The target is a phage tail assembly protein from Zavarzinia.

Target sequence: MEISFSEKPRFKAPVKVMRPNDSGGFTTEKFTAHFYVIDHEEQKALRDGAVDPDKEVLRAALCGWDGITEAETKQELGYTDARRDALLNVPYIAIGLAQAYFPSLSNGTTRRKN

Starting nanobody, numbered sequentially along its chain: QVQLVETGGGLVQAGGSLRLSCVASGGTDSIFDMGWFRQAPGKERDFVAGIDIGDGETYYQDSVKGRFTISRDNAKNTVYLQMNSLKPEDTAVYYCKASLFYVDRGIGVYDVWGRGTLVTVSS

The predicted pose of the binder on its target:
């Protein structure tokens, strides 16, 4: 059953991106992601039969961002579904998004060891 | 450092066909879009065709729709431009472009350009 009020609840979360560098360490950067709240029933449906269930949930949830820019124009990178999918295909960005979206059920407690 | 190398340019008669290739090398895993631009003598560089690496959606300048087809191989490191029904006005240096995410002093996108390949369409 879908909620018919035209929009799911949304929230913003800080995302920490840790890109491996040539020195054996990480370059760490941050942006803000905009997410839909995906209820348990929808998450279950998205995960069912998926090759990468967490990615499918993130793909459905991610709906915007702040703090990602185009170098040439210095403008904020606008949201598109294609750009969402591209972000999720970069492993260290996808890990950061997952860590921002899948918090534990209690305050800051990491329930899933991911 | 992503590098792009174009091949497939040359001389062709009007109505003919050419296939351009662009091979990306280096840290290609953050490429999210690739495409072709062209620059005729004395003119600015113009968009021709592009492909979104994520979902494979293609998009074209109106003047080439139905004649040109952009595609990529399964490895996502090579993009092709099939050019059919060529006209003298298609004569230009064709450049490959890739757009990438960067994570360094912020998060953003930037473009990398190839050196170009010359296409000459004779009447």
């Amino acid at each position: 059953m879908e909620i018919s009020f035209s929009e799911k609840p949304r929230f913003k979360a800080p995302v920490k991106v840790m890109r491996p560098n040539d020195s054996g360490g990480f370059t760490t950067e941050k942006f803000t992601a905009h997410f839909y709240v995906i209820d348990h029933e929808e998450q279950k449906a998205l995960r069912d039969g998926a090759v990468d269930p967490d990615k499918e949930v993130l793909r459905a949830a991610l709906c915007g961002w702040d703090g990602i820019t185009e170098a040439e124009t210095k403008q904020e990178l606008g949201y598109t579904d294609a750009r969402r999918d591209a972000l999720l295909n970069v492993p260290y960005i996808a890990i950061g998004l997952a860590q921002a979206y899948f918090p534990s059920l209690s305050n800051g407690t990491t329930r899933r060891k991911n | 450092q992503v590098q792009l190398v174009e091949t497939g340019g040359g001389l062709v008669q009007a109505g003919g066909s050419l296939r351009l290739s662009c091979v990306a090398s280096g840290g290609t895993d953050s490429i999210f879009d690739m495409g072709w631009f062209r620059q005729a003598p004395g003119k600015e560089r113009d968009f021709v065709a592009g492909i979104d690496i994520g979902d494979g959606e293609t998009y074209y300048q109106d003047s080439v729709k139905g004649r040109f087809t952009i595609s990529r191989d399964n490895a996502k490191n090579t993009v092709y431009l099939q050019m059919n029904s060529l006209k003298p006005e298609d004569t230009a240096v064709y450049y490959c472009k890739a757009s990438l995410f960067y994570v360094d002093r912020g998060i953003g996108v930037y473009d990398v350009w190839g050196r170009g390949t010359l296409v000459t369409v004779s009447s």

All structures and binding effects described here are computed, not measured.

## Mutant 1

The starting nanobody, the first reference, receives S30→N in CDR1 and R105→Y and D111→E in CDR3, and is predicted to bind more weakly. Originally, S30 grazes target V90 and Y92, R105 makes a backbone hydrogen bond to target E29, and D111 sits near the similarly charged target E72. The mutant cannot be placed reliably, and no single mutation can be blamed.

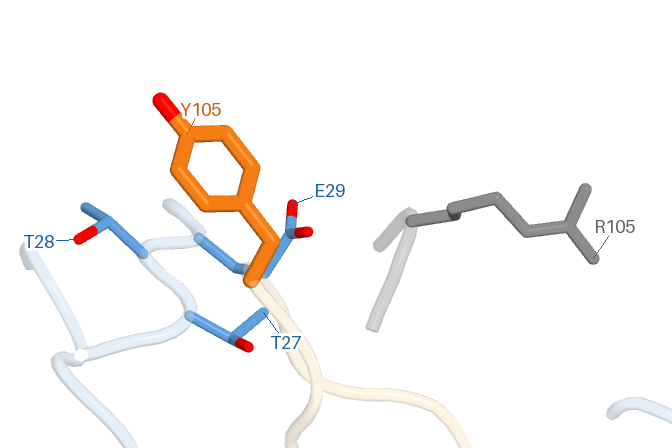
R105→Y overlaid on the reference pose, with the old side chain gray, the new one orange and target T27, T28 and E29 blue. The close-ups each come from a single predicted structure, whose polar contacts are dashed; only those that persist from model to model count as bonds in the text.

## Mutant 2

D52→M in CDR2 and D104→Q in CDR3 leave predicted binding about the same. M52 packs against target A82, which the aspartate only brushes, and Q104 removes a negative charge near target E29. Both changes look chemically reasonable, but the pair brings no net benefit and is not kept.

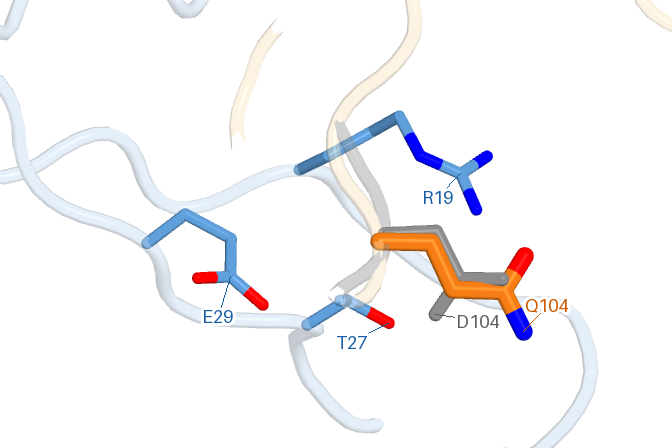
D104→Q beside target R19, T27 and E29.

## Mutant 3

D33→Y in CDR1 and G108→Y in CDR3 are expected to enhance affinity. Y108 rests on target T69, where glycine offers almost no surface, while position 33 has no stable contact before or after. Binder S30 gains a hydrogen bond to target Y92 and binder Y110 meets target A71, although binder V109 leaves target E70. The added packing may explain the gain, but neither mutation is tested alone. This becomes the reference.

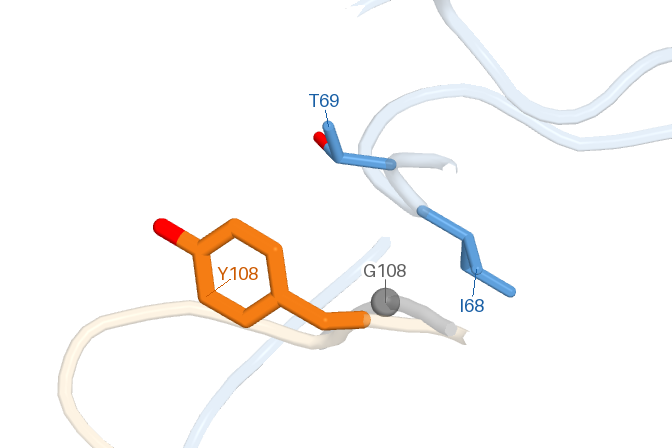
G108→Y with target I68 and T69.

## Mutant 4

With G54→W in CDR2, the nanobody is expected to be a weaker binder. G54 just reaches target N89, whereas the mutant has no dependable binding pose. A large indole may not fit there as the binder currently sits. The reference stands.

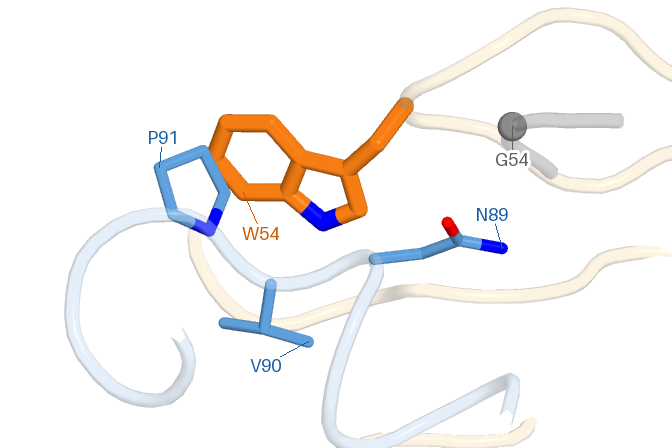
G54→W near target N89, V90 and P91.

## Mutant 5

D55→N in CDR2 is predicted to be helpful. D55 lightly touches target N89, N55 has no steady partner, and the hydrogen bond from binder S30 to target Y92 disappears. These contacts do not explain the gain. Removing a negative charge may help, since D55 lies near target D85 in the starting design. This mutant is the new reference.

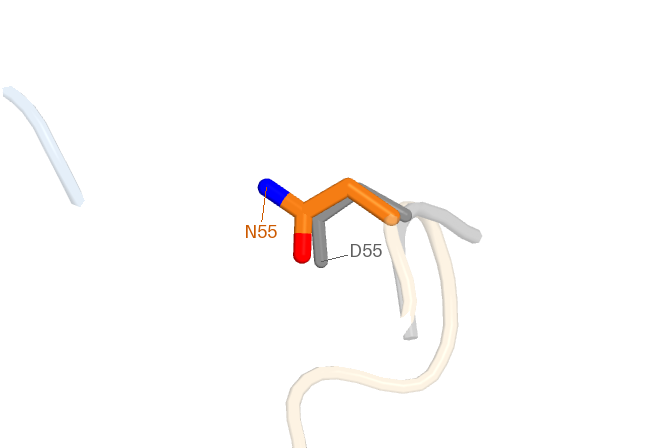
D55→N, with no target residue near enough to draw.

## Mutant 6

F101→L in CDR3 is expected to reduce affinity sharply. F101 covers a hydrophobic patch of target A86, L87, V90 and I93, and the mutant has no reliable placement. In this background, the smaller leucine may fill the patch too poorly. The reference keeps F101.

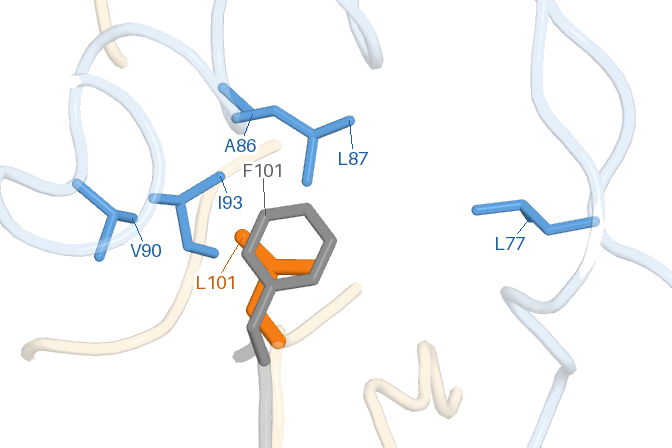
F101→L among target L77, A86, L87, V90 and I93.

## Mutant 7

With V109→Y and Y110→N in CDR3, the modelled interface deteriorates. Position 109 retains its backbone hydrogen bonds with target T69 and A71 and its packing on L77, and position 110 still meets target A71. Farther away, binder V103 loses target V17, and binder D104 no longer sits near target E29. The cost may lie in a subtle loop adjustment, as the local contacts do not account for it. Neither mutation is kept.

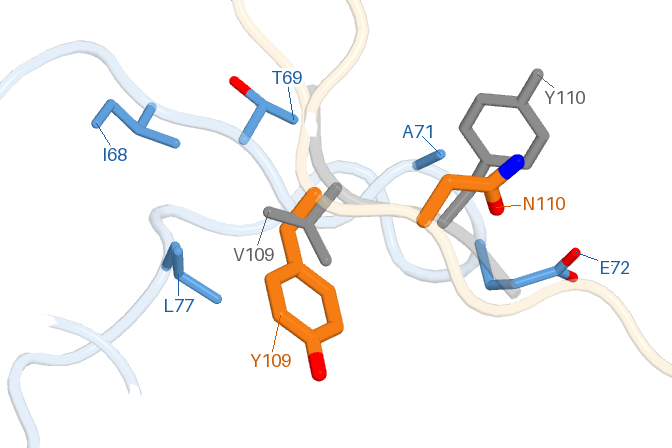
V109→Y and Y110→N alongside target I68, T69, A71, E72 and L77.

## Mutant 8

G54→W, now on the reference carrying N55, is predicted to be very harmful. Glycine's glancing contact with target N89 again gives way to an uncertain pose, so neutralizing the neighboring binder residue does not appear to make room for tryptophan. The mutation is dropped.

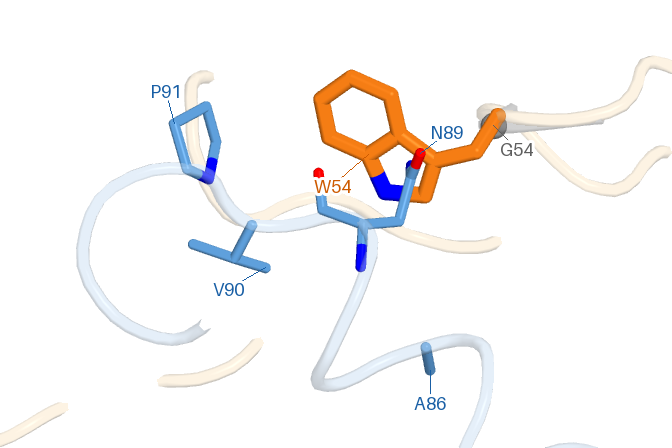
G54→W overlaid on the reference pose, with target A86, N89, V90 and P91.

## Mutant 9

The CDR3 double mutant F101→L, I107→L is predicted to bind far more weakly and is set aside. In the reference, F101 covers its hydrophobic patch, while I107 packs against target V17, E29, F31 and I68 and pairs its backbone with target T69. No trustworthy pose emerges. Since F101→L alone already has a large predicted cost, the effect of I107→L is unclear.

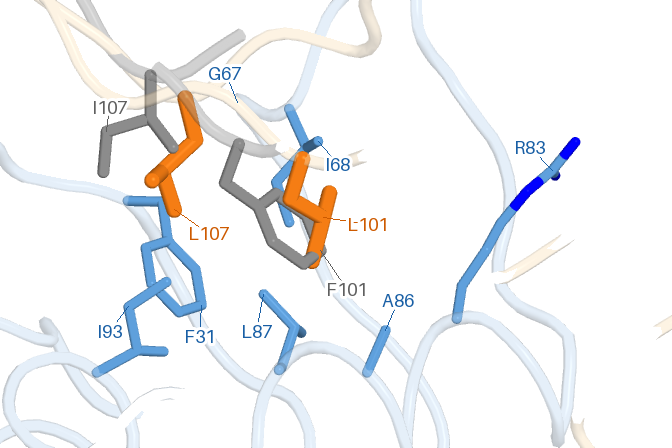
I107→L and F101→L with target F31, I68, A86, L87 and I93.

## Mutant 10

G54→T is expected to give a much weaker binder. The light touch of G54 on target N89 is replaced by no well-defined arrangement. Even a modest, branched side chain seems hard to accommodate in this reference, perhaps because of crowding or backbone geometry. Glycine stays.

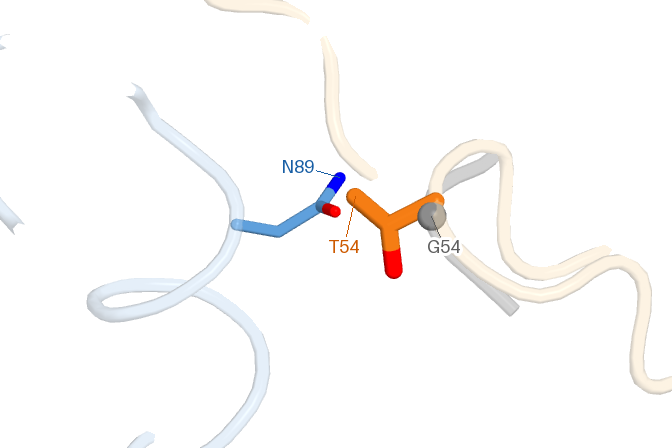
G54→T superimposed on the reference pose beside target N89.

## Mutant 11

G106→P in CDR3 makes the modelled interface deteriorate badly. G106 forms a backbone hydrogen bond to target E29, and the mutant's position on the target is unresolved. Proline lacks an amide hydrogen and restricts the backbone, either of which could disrupt this stretch. The reference is unchanged.

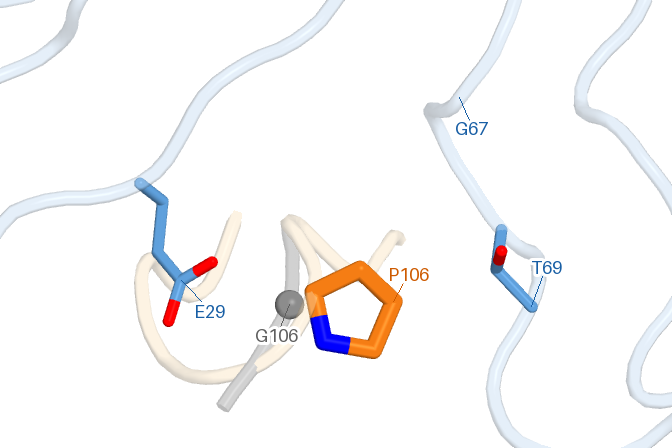
G106→P near target E29, G67 and T69.

## Mutant 12

V103→F in CDR3 is expected to reduce affinity. Valine packs against target V17, R19 and E29 and makes a backbone hydrogen bond to R19. Phenylalanine reaches target Y92 and I93 but gives up V17 and that bond, and binder R105 loses its backbone bond to target E29. The larger ring probably pushes the loop away from the target's strands. Valine is retained.

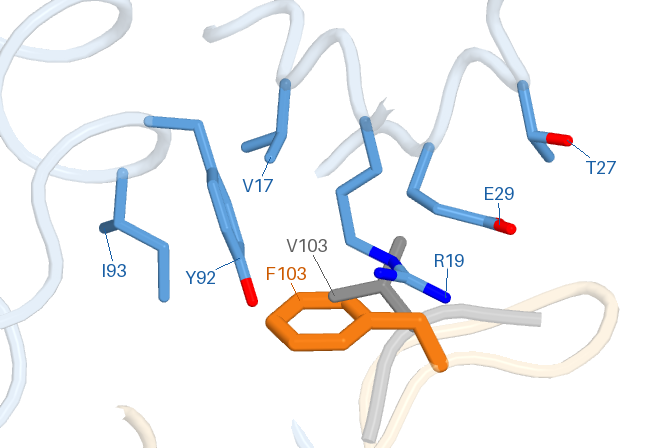
V103→F among target V17, R19, E29, Y92 and I93.

## Mutant 13

Together, G54→D, V103→S and I107→F are predicted to be strongly harmful. In the reference, V103 and I107 both lie against target V17 and E29, and G54 skims target N89. The mutant has no credible pose. Serine offers less nonpolar surface, phenylalanine adds bulk and aspartate adds charge, but their effects cannot be separated. None is kept.

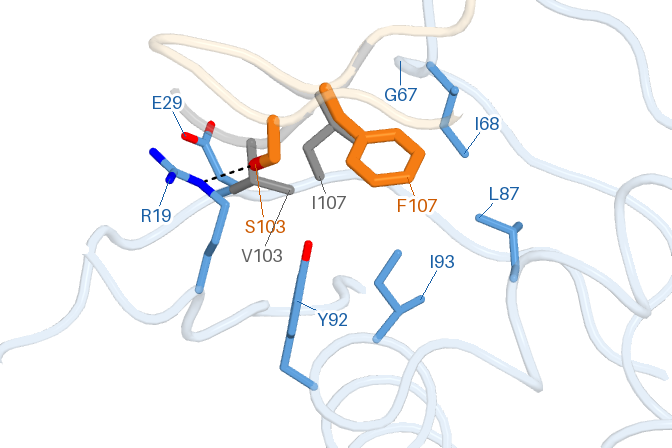
I107→F and V103→S with target R19, E29, I68, L87, Y92 and I93.

## Mutant 14

Carrying D52→E, G54→W and F101→L, the nanobody is predicted to bind far more tightly. Its pose shifts. Unlike D52, E52 packs against target A82 and D85, despite sharing the latter's charge. W54 lies on target A86 and N89, and L101 holds target A86 and L87 while releasing V90 and I93. Binder F32 gains target A82 and R83, binder Y33 also gains A82, and binder V103 and I107 leave target V17.

G54→W and F101→L are each predicted to be very harmful alone on the same reference, so the mutations appear to depend on one another, perhaps by reseating the binder along the target helix. D52→E is never tested alone. All three enter the new reference.

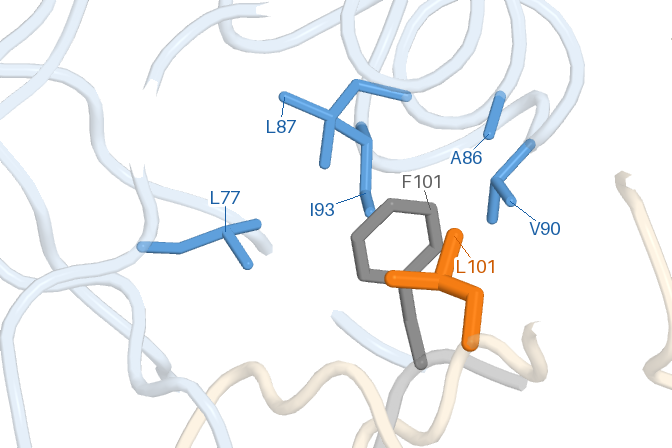
F101→L beside target L77, A86, L87, V90 and I93.

## Mutant 15

The binder mutations D29→S in CDR1 and R105→K in CDR3 are predicted to be harmless, with no clear gain. Binder position 29 has no persistent contact either way, and K105 preserves the backbone hydrogen bond to target E29, consistent with a contact that does not need arginine's side chain. The reference stays as it is.

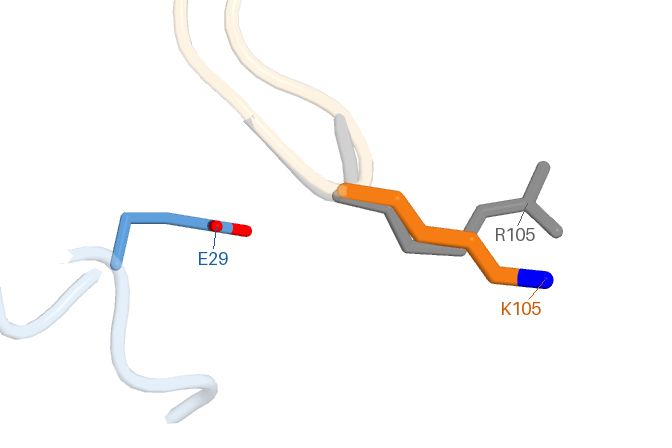
R105→K next to target E29.

## Mutant 16

G106→Y is expected to reduce affinity greatly. Glycine's backbone hydrogen bond to target E29 is replaced by faint contacts with target E29, T69 and K74. Binder V103 and R105 lose their backbone bonds to target R19 and E29, respectively, and a new one from binder D104 to target R19 does not appear to compensate. Taken with the proline result, this suggests that the loop needs glycine's small size or flexibility. The mutation is discarded.

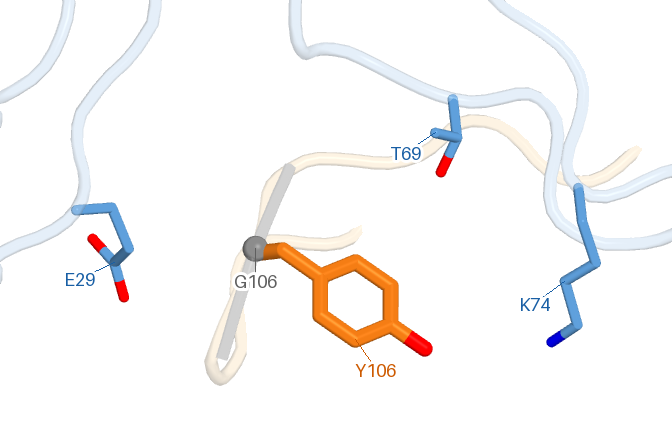
G106→Y with target E29, T69 and K74.

## Final design

Mutant 14 is the best overall and is predicted to bind far more tightly than the start. It carries D33→Y, D52→E, G54→W, D55→N, F101→L and G108→Y.

Final sequence: QVQLVETGGGLVQAGGSLRLSCVASGGTDSIFYMGWFRQAPGKERDFVAGIEIWNGETYYQDSVKGRFTISRDNAKNTVYLQMNSLKPEDTAVYYCKASLLYVDRGIYVYDVWGRGTLVTVSS

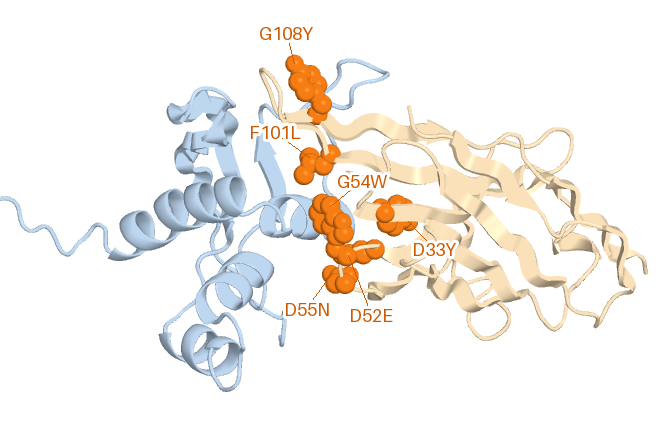
The final complex, with the target pale blue, the binder pale orange and side chains that differ from the start as orange spheres.

## What the target wants

The predictions favor a CDR3 held by backbone hydrogen bonds: binder V103 to target R19, R105 and G106 to target E29, I107 to target T69, and V109 to target T69 and A71. Compact valine suits binder position 103, glycine suits 106, and either arginine or lysine serves at 105. Nonpolar I107 and V109 cover target F31, I68 and L77, while tyrosines at 108 and 110 lie along target T69, A71 and E72.

Along the target helix from D81 to N89, the favored binder surface combines aromatic F32, Y33, W54 and Y59 with E52 and L101. Neutral binder N55 hydrogen-bonds to target D85, and binder E57 forms a salt bridge with target R59, though that position is untested.

The predictions argue against proline or tyrosine at binder position 106, phenylalanine at 103, and introducing W54, T54 or L101 alone. They favor W54 and L101 as a set with E52.